The target is a bacterial DUF559 domain-containing protein.

Target sequence: MRKIIPYNQDLVAYAKELRNNMTLGEIAIWREIKGKKLGVRFTRQIPIDRYIVDFYCKDLYLAIEVDGSIHFKEGHQEKDMKRQNQLKSLGVTVIRFSDLDVKNNLDWVLKEIKIEIEKLKPTPSPSQEGKSSEL

Starting binder sequence: PLDVLRKQGFDLEGLEDIVDGLAIILGNPALTADDIKDMTASRDSAGRMVFDFVHKASGRHFRATYSALLDDFDVDEIPPQ

In silico complex, binder last:
Amino acid sequence: MRKIIPYNQDLVAYAKELRNNMTLGEIAIWREIKGKKLGVRFTRQIPIDRYIVDFYCKDLYLAIEVDGSIHFKEGHQEKDMKRQNQLKSLGVTVIRFSDLDVKNNLDWVLKEIKIEIEKLKPTPSPSQEGKSSEL
Amino acid sequence: PLDVLRKQGFDLEGLEDIVDGLAIILGNPALTADDIKDMTASRDSAGRMVFDFVHKASGRHFRATYSALLDDFDVDEIPPQ
């Protein structure tokens, strides 16, 4: 069972707005990852802590972000670093792509996502049952 | 709920999509399919596939409307019948 990361309830209405107003780059990625097309399940515009990430695989704690989303339009460089560090401290892996890369190099974007998915997938291990945390 | 979805050509993935949409609205990332009941299928006035259902704990009524563009559901709260 996956670990649940709490989030600020004030983000609910904003997440719904973002889900209704996805950018072309977000739509392009979503159409290639939805329905477990890359072997794992993603959801879109998910609140995590105080942030909304563009796409999230909760089984792998993997977030995918596209530059030019609404939350990047508000961010300065310091806010962007704070966002990434906070998500990382919660155990979330964040990979980011520019809108230009998505538009012009989608195959490369998807290849990078697949690589990250394979890094994060659990592999069978003889010791896993002896170290399992309570759940 | 899965049986209702399957009659309309959807699967477990579709049910998970609906649950994820509801989880966002309720602010409950731990939500599962066991938290909903009384699902029915219909079509809205635009012909879109719609699933109406009830959140067990609150008794609140919701509608999942299928988006062919996104191959995903948009979930909205609706009044009781």

All structures and binding effects described here are computational predictions, with no experimental measurements behind them.

## Trial 1: E13D

E13D leaves predicted binding unchanged. In the binder's second helix, E13 rests against target G35. The shorter aspartate only grazes target G35, K36 and R41, while binder D20 gains a hydrogen bond to target T43. Glutamate's extra reach seems to matter little, and the starting design stays.

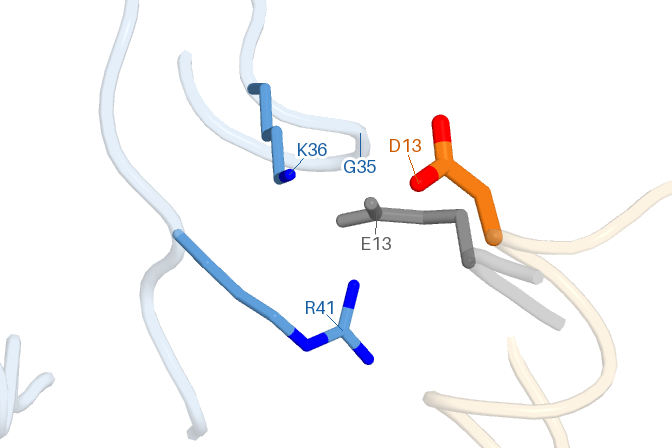
E13D near target G35, K36 and R41, with the old side chain in gray, the new one in orange and target residues in blue. The close-ups each come from a single predicted structure, whose polar contacts are dashed; a bond that most other predictions lack is treated as absent in the text.

## Trial 2: D17W + A23I + G27Y

D17W + A23I + G27Y ranks lower, with no reliable binding pose. Originally, binder D17 forms a salt bridge with target R41, A23 brushes target Y7, and the backbone of loop residue G27 hydrogen-bonds to target Q9. Lost charge or added bulk could be responsible, but the effects cannot be separated.

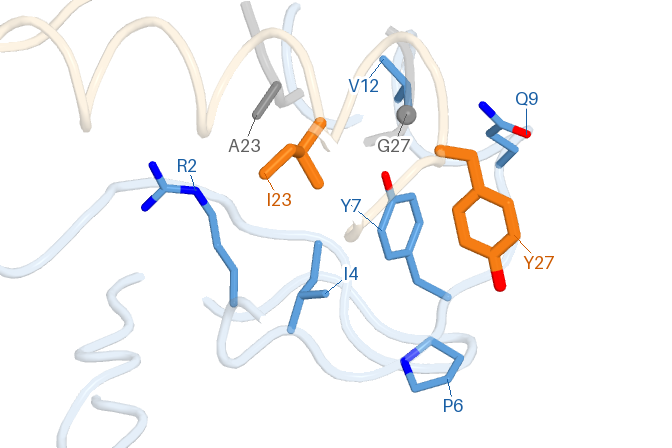
G27Y and A23I, with target residues including Y7, Q9 and V12.

## Trial 3: L69E

L69E is predicted to be harmless. This binder loop position trades a backbone hydrogen bond to target R31 for a salt bridge with the same arginine. The charges suit each other, but the exchange brings no net gain, so leucine stays.

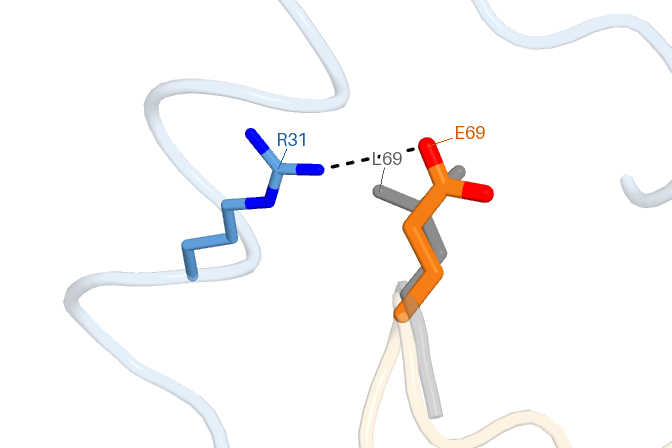
L69E beside target R31.

## Trial 4: E13P + D72E

With E13P + D72E, predicted affinity falls sharply and the binder's placement becomes uncertain. Binder D72, on the fourth strand, had formed salt bridges with target R19 and R44 while lying against W30. Glutamate keeps the charge but may carry it too far out. Proline could also disturb the helix where E13 met target G35.

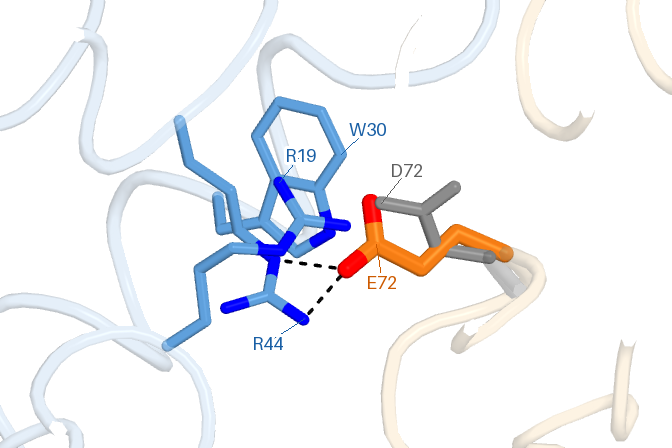
D72E with target R19, W30 and R44.

## Trial 5: I24V

I24V ranks about level with the starting design and is not kept. Valine, one carbon smaller, still nestles against target R19 and I46 from the binder's second helix. Isoleucine's full length appears unnecessary for these contacts.

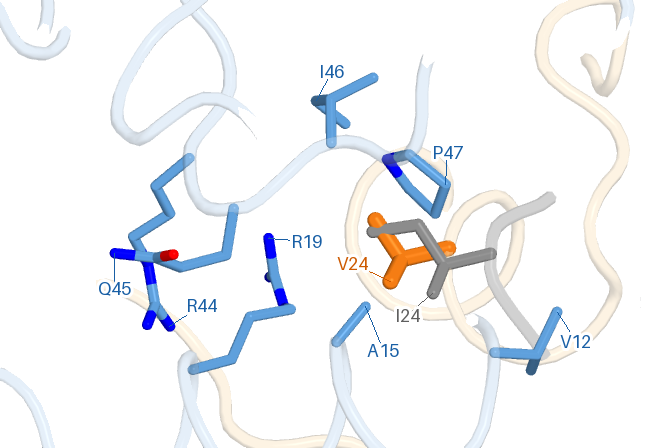
I24V among target residues including R19, I46 and P47.

## Trial 6: E13Y + E16Y + D76H

Predicted binding is greatly reduced by E13Y + E16Y + D76H, and no dependable pose emerges. Binder E13 had touched target G35, while E16 and D76 had formed salt bridges with target R41 and K16, respectively. Swapping these acids for rings plausibly weakens the match to a positively charged surface, though no single substitution can be blamed.

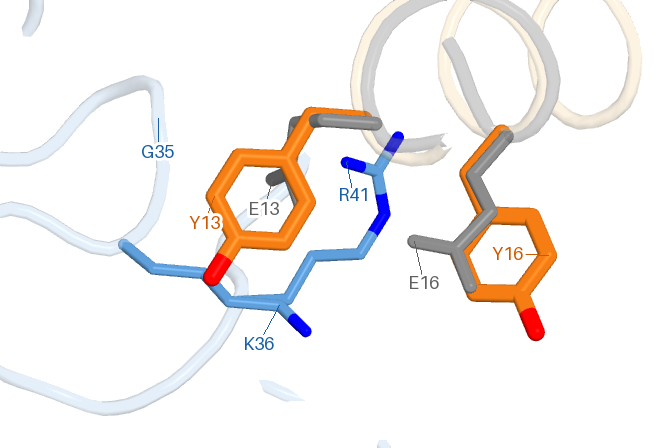
E13Y and E16Y near target G35, K36 and R41, with the variant laid onto the earlier design's pose.

## Trial 7: I25R

I25R is predicted to be harmful. Both side chains make only glancing contact with target V12, so the contacts do not explain the drop. Arginine may be a poor fit for the binder's helix here, or unwelcome near a basic target.

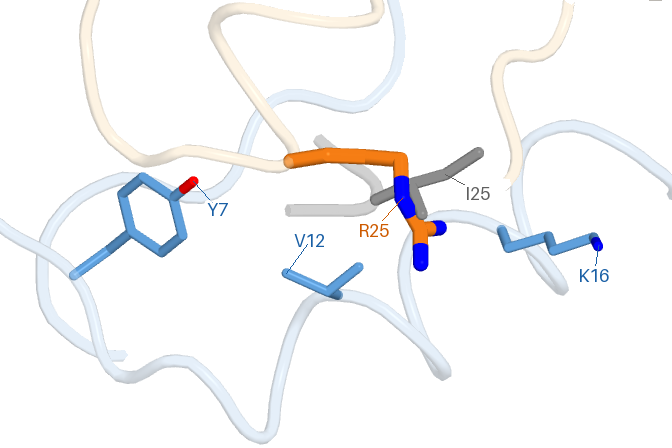
I25R with target Y7, V12 and K16.

## Trial 8: E13N

Predicted affinity holds steady with E13N. Asparagine loosens the contact with target G35 and skims R41, while binder D72 settles against target R44. Position 13 evidently can do without a negative charge in this design. The starting sequence remains the best design so far.

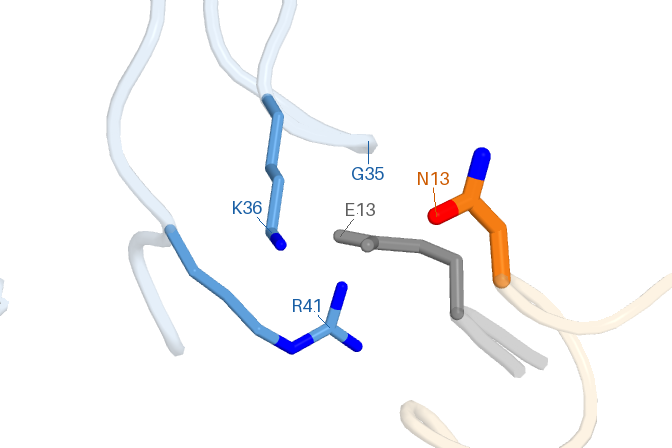
E13N near target G35, K36 and R41.

## Trial 9: D72F + D74L

D72F + D74L ranks far lower, leaving no trustworthy pose. On the binder's fourth strand, D72 had paired with target R19 and R44, and D74 with R44 as well. Hydrophobic side chains cannot replace those salt bridges, which suggests that these arginines need acidic partners.

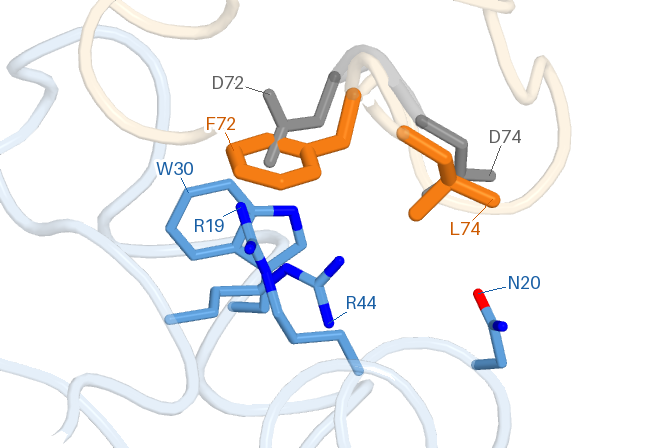
D72F and D74L with target R19, N20, W30 and R44.

## Trial 10: E16K + I25V + D52N

E16K + I25V + D52N improves predicted binding and becomes the best design so far. Binder K16 gives up the salt bridge to target R41, but keeps the backbone hydrogen bond and lies against that arginine, despite the like charge of target K36 nearby. Binder V25 lightly touches target V12 and K16, and position 52 has no lasting target contact before or after.

Elsewhere, binder D72 gains packing against target R44, and E13 loses it against target G35. The contacts offer no clear cause for the gain, but the salt bridge from binder position 16 is evidently dispensable in this combination.

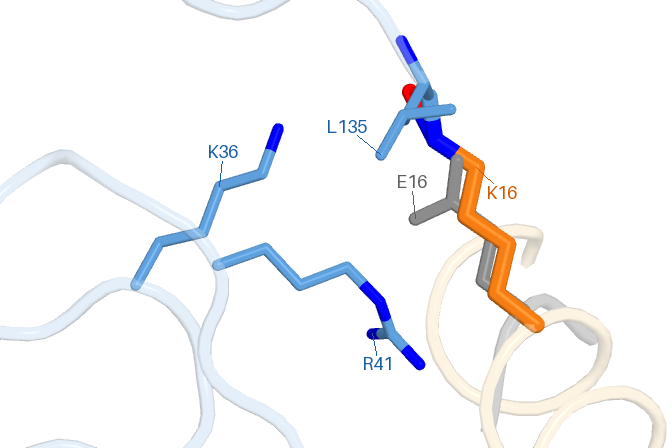
E16K with target K36, R41 and L135.

## Trial 11: D72E + F73L

Predicted affinity drops steeply with D72E + F73L, and the complex can no longer be modelled with confidence. Binder D72 had bridged target R19 and R44 while touching W30 and K34; F73 had only brushed the arginines. As in trial 4, a large loss accompanies D72E, hinting that length matters here. However, removing phenylalanine could also unsettle the binder's fold.

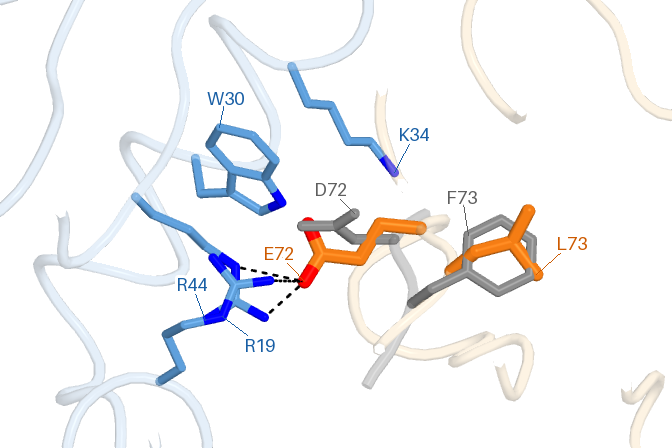
D72E and F73L with target R19, W30, K34 and R44.

## Trial 12: K7A + L12E

K7A + L12E is predicted to be helpful, and both substitutions join the best design so far. Neither position, in the binder's first and second helices, contacts the target consistently before or after. Binder L26 takes over from G27 in making a backbone hydrogen bond to target Q9, and P29 gains contact with target P6. The more negative overall charge may suit this basic surface, though the benefit could also come from a subtle change in the fold.

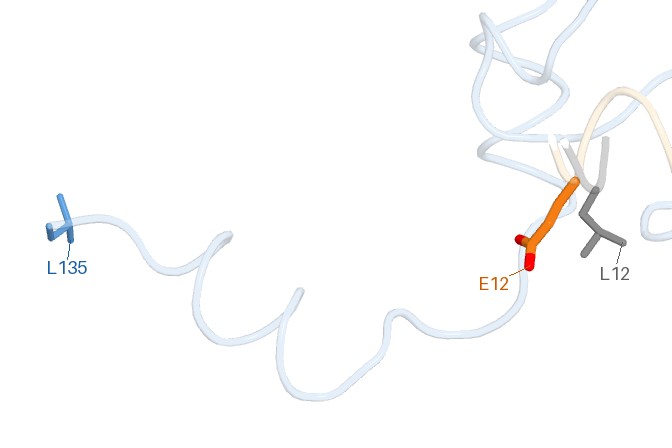
L12E with target L135.

## Trial 13: I24R + A68R

I24R + A68R reduces predicted binding. Binder I24 had sat against target Y7, R19, I46 and P47. Arginine retains the R19 and I46 contacts and hydrogen-bonds to target T43, but brings positive charge close to target R19 and R44. Binder R68 grazes target R31, where alanine had no stable contact. Repulsion is a plausible cause, and binder D20, L26 and P29 also lose contacts.

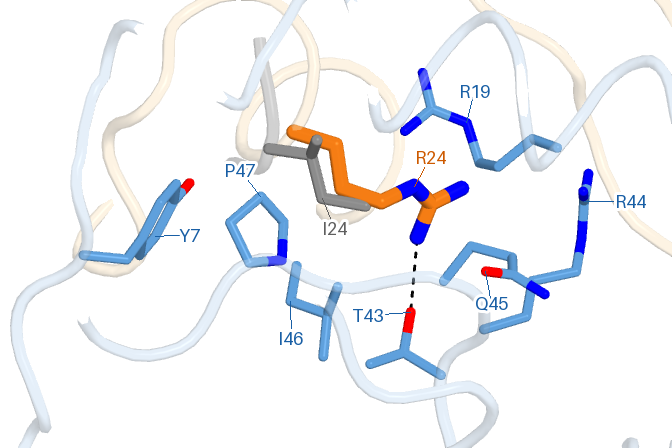
I24R among target residues including R19, T43, R44 and I46.

## Trial 14: L26M + A30P

The L26M + A30P variant ranks much lower. Binder position 26 loses its backbone hydrogen bond to target Q9, and position 30 its faint contact with target I4. Binder G27 and N28 gain backbone hydrogen bonds to target Y7, but P29 comes away from target I4, P6 and Y7. The loop appears to rearrange, and its new bonds may not repay the lost packing.

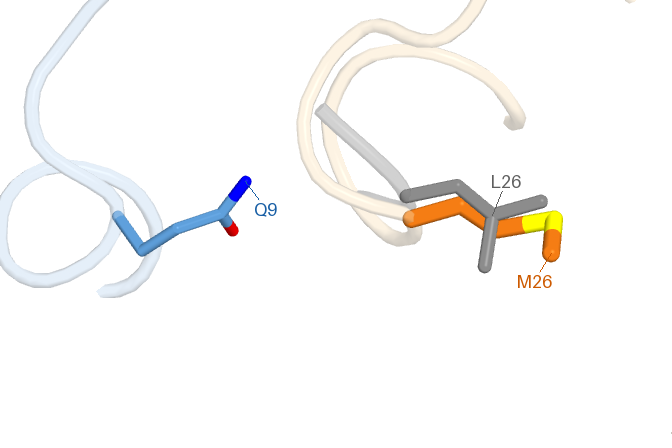
L26M beside target Q9.

## Trial 15: L26R + N28L

Predicted affinity falls with L26R + N28L. Binder R26 only skims target Q9, whose backbone hydrogen bond passes from position 26 to G27. Position 28 stays in light contact with target Y7, so leucine finds no extra packing, and binder P29 loses target P6. These modest shifts leave the cause uncertain.

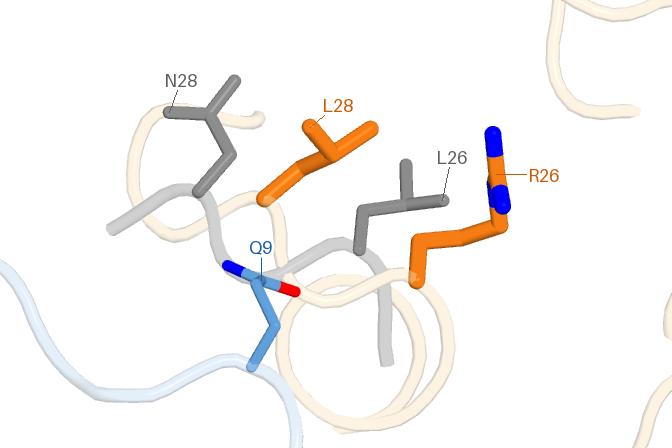
L26R and N28L with target Q9.

## Trial 16: A23P + I24M + A30M

A23P + I24M + A30M is predicted to be harmful. Binder P23 grazes target V12 as well as Y7. M24 keeps target R19, I46 and P47 but loses Y7, while M30 presses more closely against target I4 than alanine did. Binder L26 and P29 lose their contacts with target Q9 and P6, respectively. Proline may distort the helix, although its effect is not isolated.

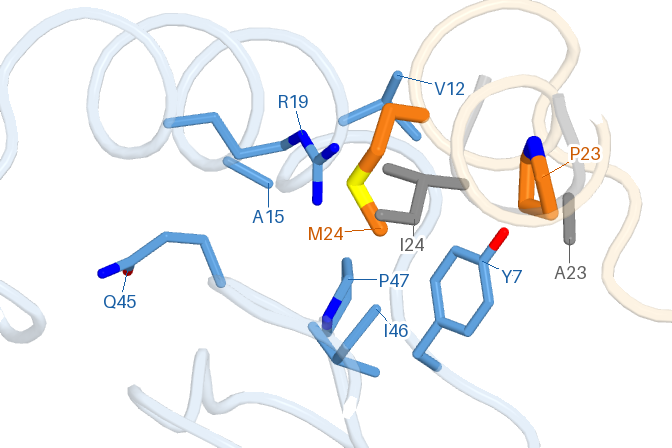
I24M and A23P among target residues including Y7, V12, R19 and I46.

## Trial 17: A23E + L26V

A23E + L26V ranks below the best design so far. Binder position 23 exchanges a slight touch on target Y7 for a salt bridge with target K58. Meanwhile, V26 lacks the backbone hydrogen bond to target Q9, and binder P29 slips off target P6. The new charge pair may be outweighed by a poorer fit at the helix's end, where valine is less comfortable than leucine.

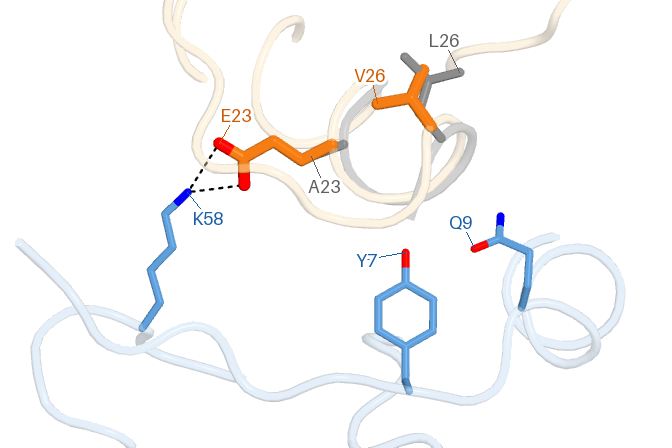
A23E and L26V with target Y7, Q9 and K58.

## Trial 18: L70A

L70A alone greatly reduces predicted binding. From its binder loop, L70 had covered target M22, I27 and W30, with a backbone hydrogen bond to W30. With alanine the pose shifts, and position 70 instead touches target R19 and bonds backbone to backbone with R44. Binder D17 loses a salt bridge to target K34, and I24 leaves target R19 and I46. Leucine probably anchors the binder on a hydrophobic patch that a methyl group cannot fill.

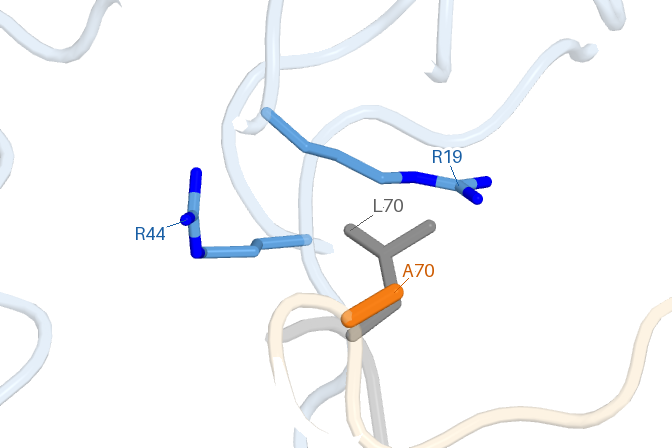
L70A with target R19 and R44, the old binder laid onto the new pose.

## Trial 19: I24A

Predicted affinity rises with I24A, and the substitution is kept. Isoleucine had lain against target Y7, R19, I46 and P47, whereas alanine only brushes Y7, V12, R19 and I46. The backbone hydrogen bond to target Q9 returns from binder L26 to G27. Less contact does not obviously explain a gain. Alanine may stabilize the helix or ease crowding, benefits that the still-branched valine of trial 5 might not offer.

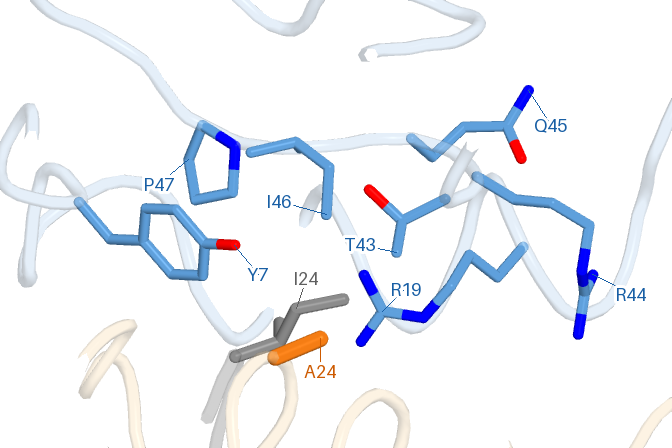
I24A among target residues including Y7, R19, I46 and P47.

## What this target wants

The best design overall carries K7A + L12E + E16K + I24A + I25V + D52N. It ranks far higher than the starting design, and its interface is predicted with confidence.

Final binder sequence: PLDVLRAQGFDEEGLKDIVDGLAAVLGNPALTADDIKDMTASRDSAGRMVFNFVHKASGRHFRATYSALLDDFDVDEIPPQ

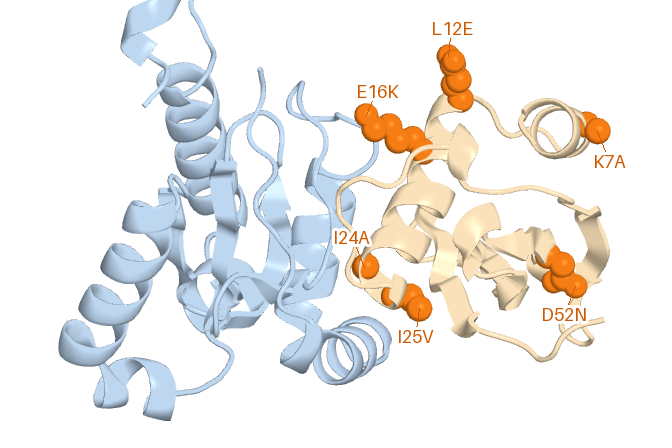
The final complex, with the target in pale blue, the binder in pale orange and side chains that differ from the start as orange spheres.

The predictions favor a hydrophobic anchor supported by acidic side chains. The clearest requirement is a substantial nonpolar residue at binder position 70, where leucine covers target M22, I27 and W30.

On the binder's fourth strand, D72 and D74 pair with target R44, and D76 with target K16. Aspartate looks the safest choice at 72, although it was only ever replaced alongside other substitutions. On the second helix, binder E13, D17 and D20 converge on target R41, with E13 also reaching target K36 and D17 reaching K34. Not every charge pair counts: position 13 tolerates asparagine in the starting design, and the final binder has lysine at 16.

The predictions also favor small alanine at binder position 24, and leaving residues 26 to 30 intact, so that G27 can bond to target Q9 and P29 can rest against target I4 and Y7. They argue against shrinking L70, stripping acids from the fourth strand, or placing arginine at 25. More tentatively, since these came in combinations, they discourage arginine at 24 or 26 and prolines in the second helix or at position 30.